Refining a minibinder against a 4'-phosphopantetheinyl transferase

The target, an Actinomycetes 4'-phosphopantetheinyl transferase: MIRRVLPPGVEVAERTGPPLPAPLHPSEEAGVADAVPARRAEYAAVRECARTALRRLGLGDAAVPAGPDRAPMWPAGIVGSMTHVDGYRAAAVGRVDAWVGIGIDAEVHAPLPPGVATLVLSQDERSALARTRPGLCLDRVLFSAKESVYKVWYPVTRSWLGFEDVDVRLGDGSFVARLGRPGLGTDVLHGRWAVGDGLVVTAIALARDVSATP

The starting binder, 74 residues long: MSKIEEFKEALKKADTKKDVLKILDEFADSPEDALIKWAYGRSVPVALLYAINPEEAKKEKKELLDKIEKAENS

Structure prediction before any mutation:
């Protein structure tokens, strides 16, 4: 799923089914010391995906502990993102010399509850989705796209970004997100989306501007 | 009590960065529940703000709680 929506040069691992037991690095244990069993199980399973993706990038068996803000601490020189939903988890990683940030999100493919749609979608975005598409919950796709935007935004800025700060326009398997707040070095992000197997997936890989490198 | 009500009650009682982060550690995420997913993710900035400016963090927490209730009643 997520592999289809990420560019070459981003390494991806994903798994369906229940969370399987997986070992944690000692530095990762602190992030789940007080976690309920379900959270611990998924935490370990998604980190096994992260290790698989890091191996494909050539980094061996690296730890990805949770930081003081619960965001993942990727190895030096790496950006990445992890996501899960019941029965699915994925990790995507890339090198900082190629990527400013990577954001991924997986959702159940179902309509948003009306209260959540009001919270997440602007009137303009709701109007743009007015066309009927049998079998597609485009409101959920938009929500997932904004979650992927935040996953790029937050590691760089360490600040708030509300749904009202992001305007998303969907294409056929693509989206453009316009940011109403500065801090990322761009006000436009490009992403991709897909629906299949009862899931929505979205992804952003923000390429580094090599012209800005000293 | 529903998961979102449990989350709201825990968040109302939180007064420090540690309190909010404990909610995030102990409260199982529910990625299928879009409101909980949103609220969980937006509690991280509130937690960080408590360490810097507790009065502003209380304001942001109240705004978060108000948005949750608004979304529930829609």
């Amino acid at each position: 799923m997520i592999r289809r929506v990420l560019p070459p040069g981003v390494e991806v691992a994903e798994r369906t089914g229940p969370p399987l037991p997986a070992p944690l690095h000692p530095s990762e244990e602190a992030g789940v010391a007080d976690a309920v069993p379900a959270r611990r199980a998924e935490y370990a399973a998604v980190r096994e995906c992260a290790r698989t993706a890091l191996r494909r990038l050539g980094l061996g068996d690296a730890a990805v502990p949770a930081g003081p803000d619960r965001a993942p601490m990727w190895p030096a020189g790496i950006v990445g993102s992890m996501t899960h939903v019941d029965g699915y988890r994925a990790a995507a990683v890339g090198r900082v010399d190629a990527w400013v940030g990577i954001g991924i999100d997986a959702e159940v493919h179902a309509p948003l509850p009306p209260g959540v749609a009001t919270l997440v979608l602007s009137q303009d975005e709701r109007s743009a989705l007015a066309r009927t598409r049998p079998g597609l919950c485009l409101d959920r796709v938009l929500f997932s796209a904004k979650e992927s935007v935040y996953k790029v935004w937050y590691p760089v800025t360490r600040s708030w970004l509300g749904f009202e700060d992001v305007d998303v326009r969907l294409g056929d398997g693509s989206f453009v997100a316009r940011l109403g707040r500065p801090g990322l070095g761009t006000d436009v992000l490009h992403g991709r989306w897909a629906v299949g197997d009862g899931l929505v997936v979205t992804a952003i890989a923000l390429a580094r501007d090599v012209s800005a490198t000293p | 009590m529903s998961k979102i009500e449990e989350f709201k009650e825990a968040l109302k009682k939180a007064d420090t960065k540690k309190d909010v982060l404990k909610i995030l550690d102990e409260f199982a995420d529910s990625p299928e529940d879009a409101l909980i997913k949103w609220a969980y993710g937006r509690s991280v900035p509130v937690a960080l703000l408590y360490a810097i400016n507790p009065e502003e963090a209380k304001k942001e927490k109240k705004e978060l709680l108000d948005k949750i209730e608004k979304a529930e009643n829609s």

The site combined the target's acidic D86, D105, E107 and E147, its hydrophobic V116, L119, F143, W160 and F163, and its basic R39 and R70. The binder met it mainly with its third helix and the preceding loop. All structures and shifts in binding here were computed, not measured. Each candidate was made from, and compared with, the best design so far, the incumbent.

The first candidate was E32N/V44M. The binder's loop residue E32 had packed against the target's V85, D86 and V108, while V44 in the third helix barely reached the target. Predicted affinity increased, and this became the incumbent. N32 hydrogen-bonded to the target's D86, and M44 reached its D69. Removing a negative charge beside an aspartate probably helped, though either change could have been responsible.

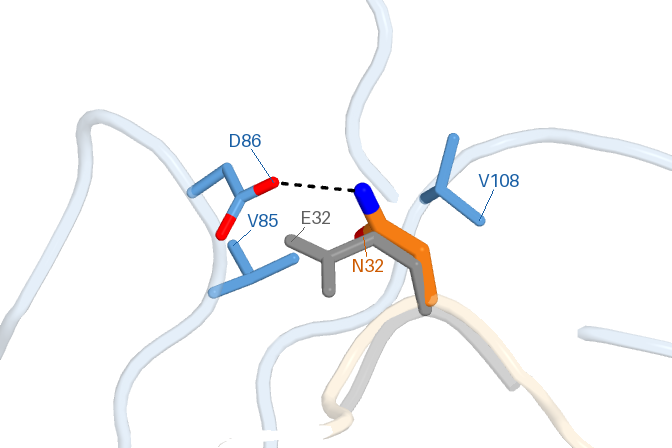
E32N beside the target's V85, D86 and V108, with the old side chain gray, the new one orange and target residues blue. The close-ups each come from a single predicted structure, whose polar contacts are dashed; a bond that most other predictions lack is treated as absent in the text.

R42F replaced a third-helix arginine that lay against the target's W160. Predicted affinity decreased sharply. The phenylalanine touched the target's W160 and F163, but a ring offers neither charge nor hydrogen bonds, which may matter near the target's acidic residues.

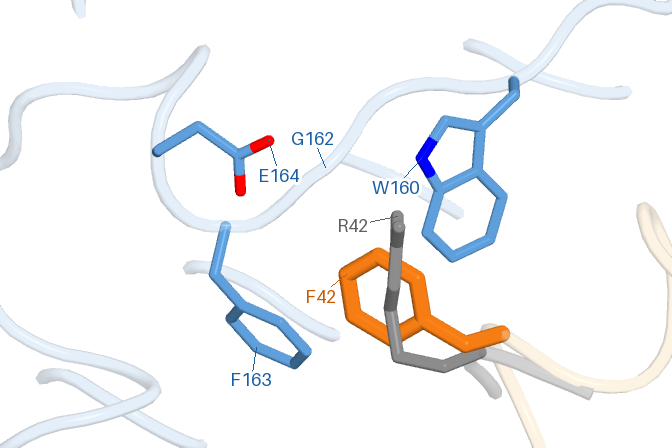
R42F with the target's W160, F163 and E164.

N32Y/R42I changed the asparagine bonded to the target's D86 and the arginine on its W160. The result was a large decrease in predicted affinity. No reliable pose emerged, leaving no contacts to interpret, though losing the arginine was again a plausible cause.

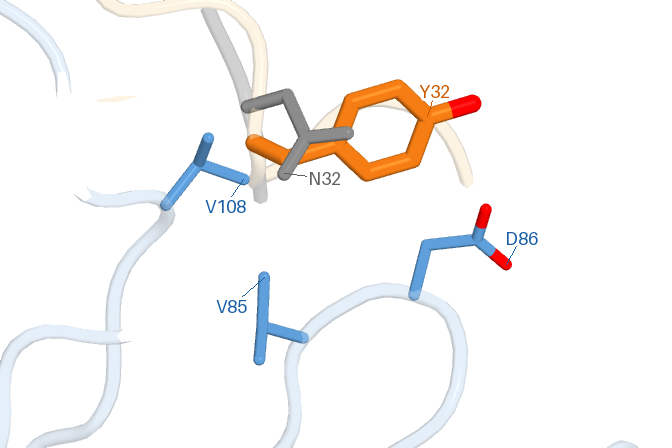
N32Y with the target's V85, D86 and V108.

Next came K37R/R42W. K37, in the third helix, formed salt bridges with the target's D105 and E107, while R42 rested on its W160. Predicted affinity fell steeply, and the binder could not be placed with confidence. Arginine kept the charge at 37 but may have fitted poorly, or the loss of R42 may have sufficed.

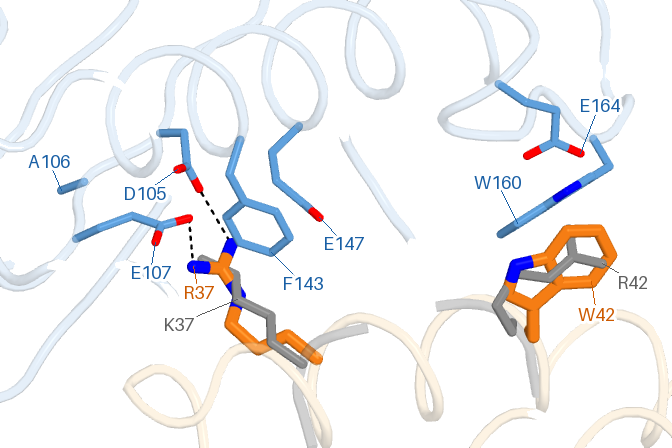
K37R/R42W with the target's D105, E107, E147, W160 and E164.

W38D/P45G altered two third-helix residues: W38 covered the target's L119, V120 and F163, and P45 touched its W160. Here predicted affinity decreased greatly, with no dependable pose. Burying a carboxylate among hydrophobic groups is generally costly, and glycine can loosen a helix, so both were suspects.

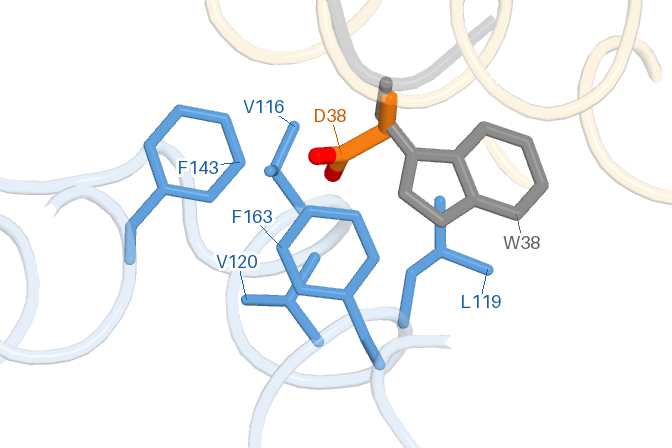
W38D, laid onto the incumbent's pose, with the target's L119, V120 and F163.

A34V enlarged a third-helix alanine that sat against the target's V116 and F143. Predicted affinity decreased. Valine also reached the target's L112 and P113, but the binder's K37 stopped packing against the target's E107. In this setting, the added bulk may have disturbed the lysine.

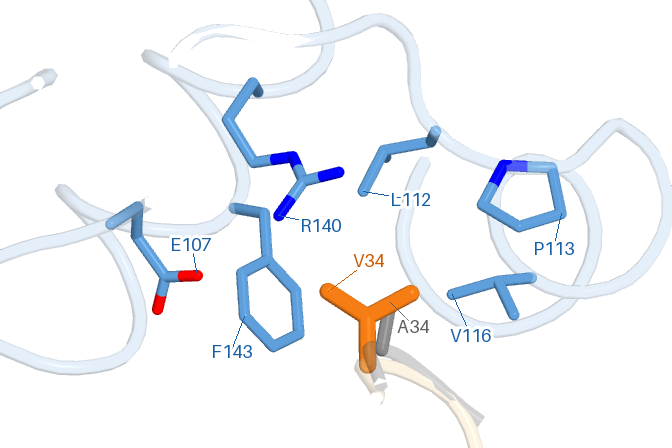
A34V with the target's E107, L112, P113, V116 and F143.

L35I changed the neighboring leucine, which leaned on the target's V116. This lowered predicted affinity. Isoleucine kept that contact and the binder's S74 met the target's G115, but the binder's W38 left the target's L119. Branching nearer the backbone perhaps upset the local packing.

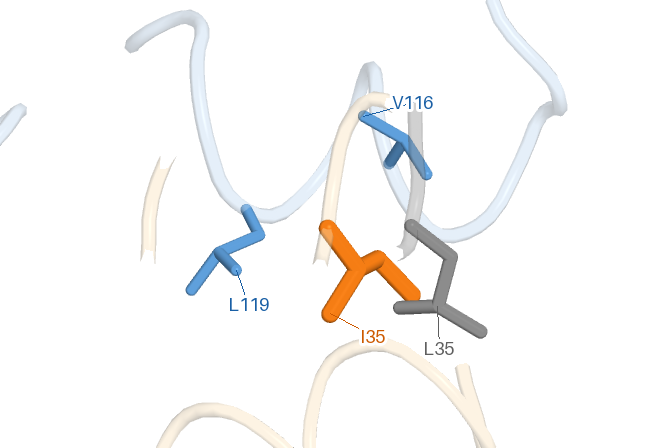
L35I with the target's V116 and L119.

A34M/K37N/A71F changed the alanine on the target's V116 and F143, the lysine paired with its D105 and E107, and a fourth-helix alanine on its G115 and L119. Predicted affinity dropped a long way, and no credible pose remained. Lost salt bridges or crowding by the larger side chains could each have explained it.

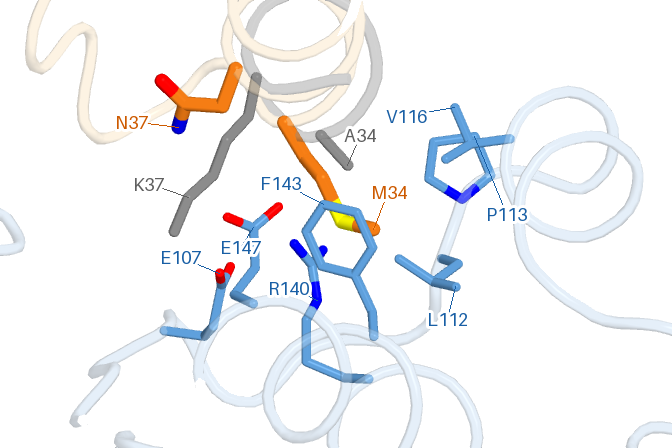
A34M and K37N, laid onto the incumbent's pose, with the target's E107, V116, F143 and E147.

In N32F/A34G, the old residues had supplied a hydrogen bond to the target's D86 and packing on its V116 and F143. A large decrease in predicted affinity followed, again without a trustworthy pose. Phenylalanine cannot make that side-chain bond and glycine has no methyl to pack, so both may have hurt.

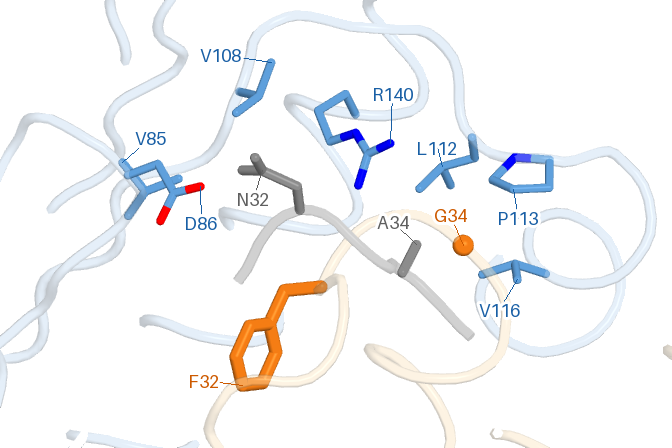
N32F/A34G with the target's D86, V108, L112 and V116.

L21K/D29W/L48F changed a second-helix leucine on the target's R70, a loop aspartate grazing its R39 and H84, and a third-helix leucine grazing its Y154. Predicted affinity went down. K21 bonded to the backbone of the target's P68, W29 spread over its R39, Y43, V46 and H84, and F48 made no lasting contact. The binder shifted, possibly to accommodate the tryptophan, and lost packing at A28, P31 and K37.

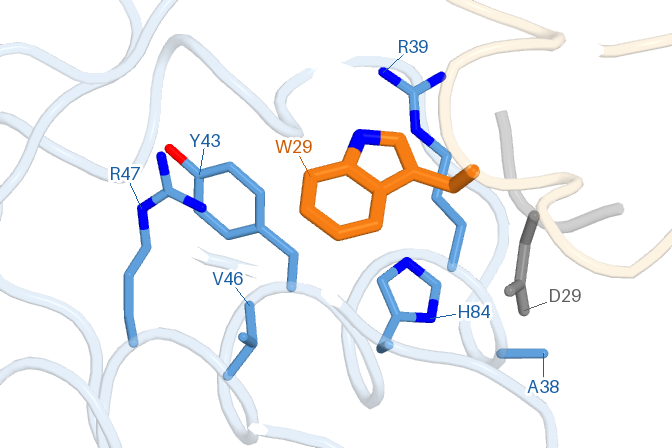
D29W with the target's R39, Y43, V46 and H84.

L21M revisited the leucine on the target's R70. Predicted affinity was essentially unchanged, and the incumbent stayed. Methionine made the same contact, suggesting that either nonpolar chain suited the arginine's hydrocarbon stem.

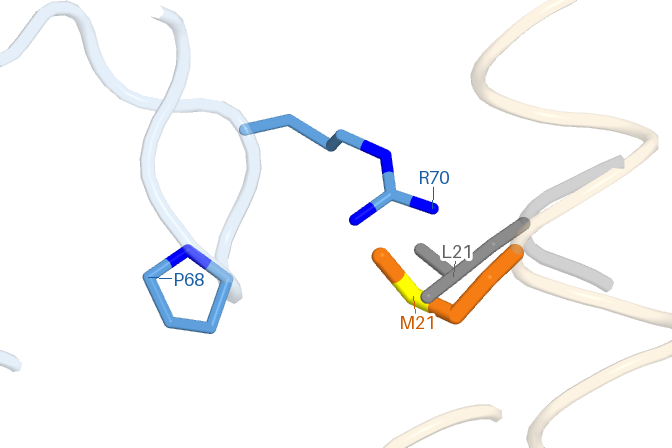
L21M with the target's P68 and R70.

P45L replaced the third-helix proline touching the target's W160. Predicted affinity increased, and the change was carried forward. Leucine packed on the same ring, while the binder's R42 gained a salt bridge to the target's E164. Restoring the backbone hydrogen bond that proline cannot donate may have steadied the helix.

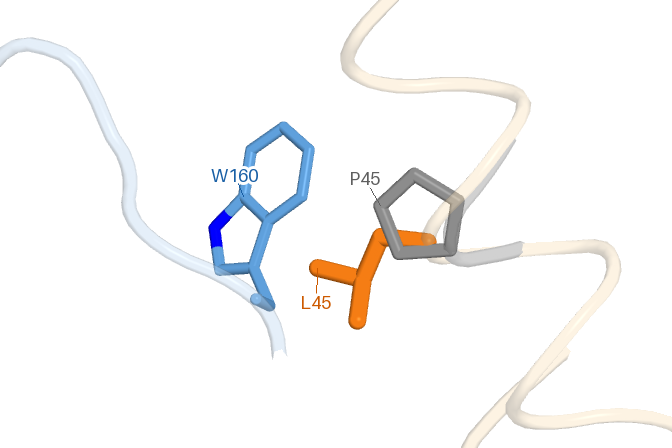
P45L with the target's W160.

A34V/E63R combined the alanine on the target's V116 and F143 with a fourth-helix glutamate that had no stable contact. Predicted affinity held about level, so neither change was kept. V34 again reached the target's L112 and P113, and R63 met its W160 but lay near its like-charged R181. Packing lost at the binder's N32, L35 and K37 may have offset the gains.

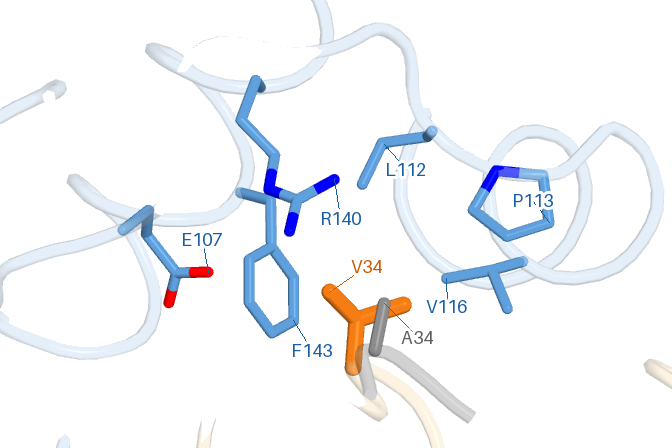
A34V with the target's L112, P113, V116 and F143.

N32E/L45P/K62Q restored two starting residues, replacing the asparagine bonded to the target's D86 and the leucine on its W160, and changed a lysine with no steady contact. Predicted affinity decreased. Glutamate again put negative charge beside the target's D86, proline still touched its W160, and Q62 remained uninvolved. The result was consistent with the earlier gains, without separating them.

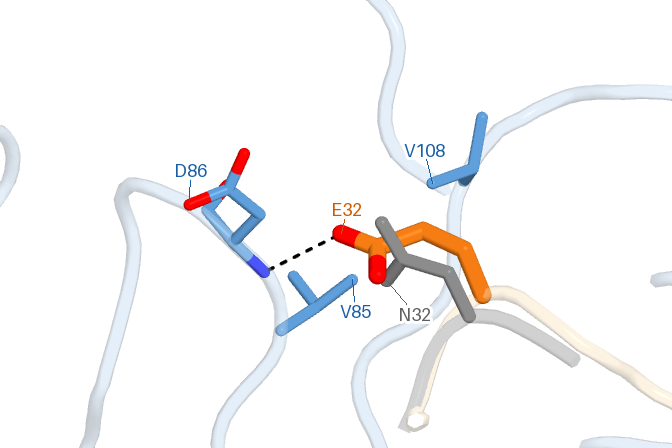
N32E with the target's V85, D86 and V108.

A34V/W38F/L48Y changed the alanine on the target's V116 and F143, the tryptophan on its L119, V120 and F163, and the leucine grazing its Y154. Predicted affinity rose, making this the incumbent. V34 added the target's L112, F38 lay against its W160 and F163, and Y48 reached its R158. The binder's K17 also engaged the target's P68, though R42 lost its bridge to the target's E164. Since valine alone had hurt in an earlier design, the smaller ring one turn away perhaps made room for it, but no change could be credited individually.

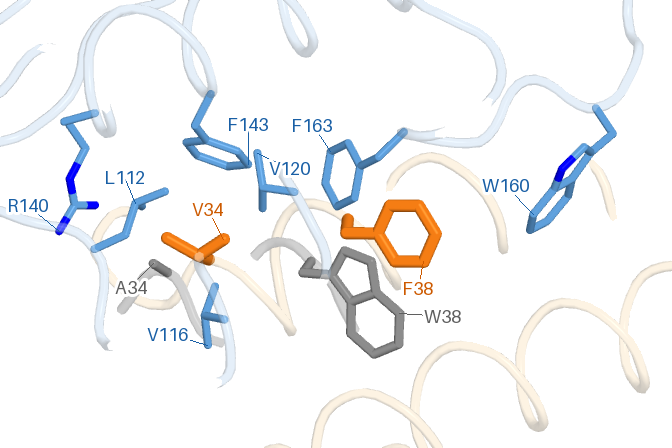
A34V and W38F with the target's L112, V116, F143, W160 and F163.

L21F/F38L changed the leucine on the target's D69 and R70 and the phenylalanine on its W160 and F163. Predicted affinity decreased severely, and the pose was uncertain. Position 38 may need an aromatic ring, or a ring may have been too bulky at 21.

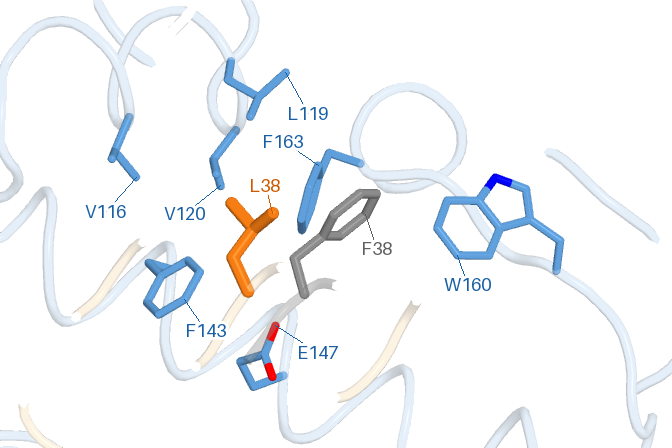
F38L with the target's F143, W160 and F163.

P31E replaced the loop proline resting on the target's H84 and V85. Predicted affinity fell heavily. Glutamate scarcely touched the target's H84, and the binder's D29 lost its hydrogen bond to that histidine. Proline probably both shaped the loop and supplied a nonpolar surface.

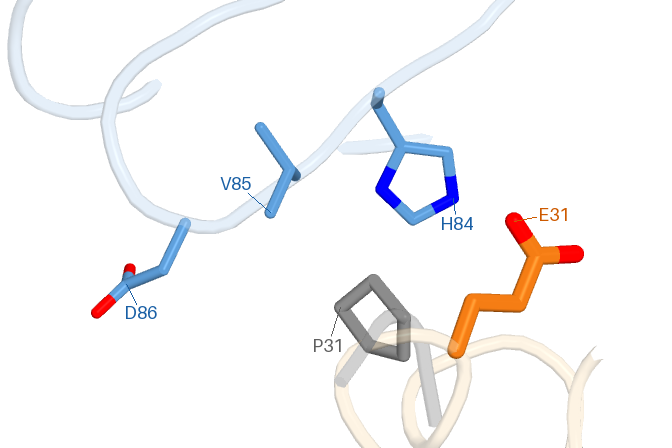
P31E with the target's H84, V85 and D86.

The best design overall carried E32N/A34V/W38F/V44M/P45L/L48Y, with a confidently modelled interface and a large increase in predicted affinity over the start.

Its sequence: MSKIEEFKEALKKADTKKDVLKILDEFADSPNDVLIKFAYGRSMLVAYLYAINPEEAKKEKKELLDKIEKAENS

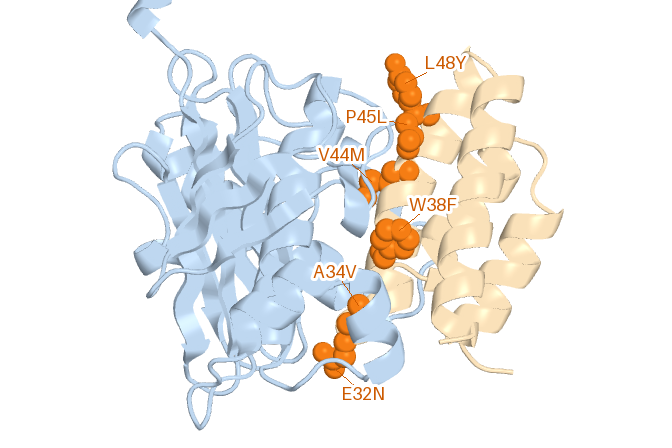
The final complex, with the target pale blue, the binder pale orange and side chains that differ from the start as orange spheres.

The predictions favored a binder whose third helix supplied both positive charge and hydrophobic packing. In the final model, K37 paired with the target's D105 and E107, and R42 paired with its E147 while lying against its Y150 and W160. Every candidate that replaced either fared far worse, though only R42 was tested alone. Around them, the favored arrangement put leucine at 35 on the target's V116, an aromatic ring at 38 by its F163, and leucine rather than proline at 45 on its W160. Valine at 34 was favored only alongside F38 and Y48.

In the loop, the predictions favored proline at 31 and a neutral hydrogen-bonding residue at 32, facing the target's H84 to D86. Position 21 accepted leucine or methionine. They argued against acidic residues at 31, 32 and 38, against rings at 32 and 42, and against added bulk that won new contacts at the expense of existing ones.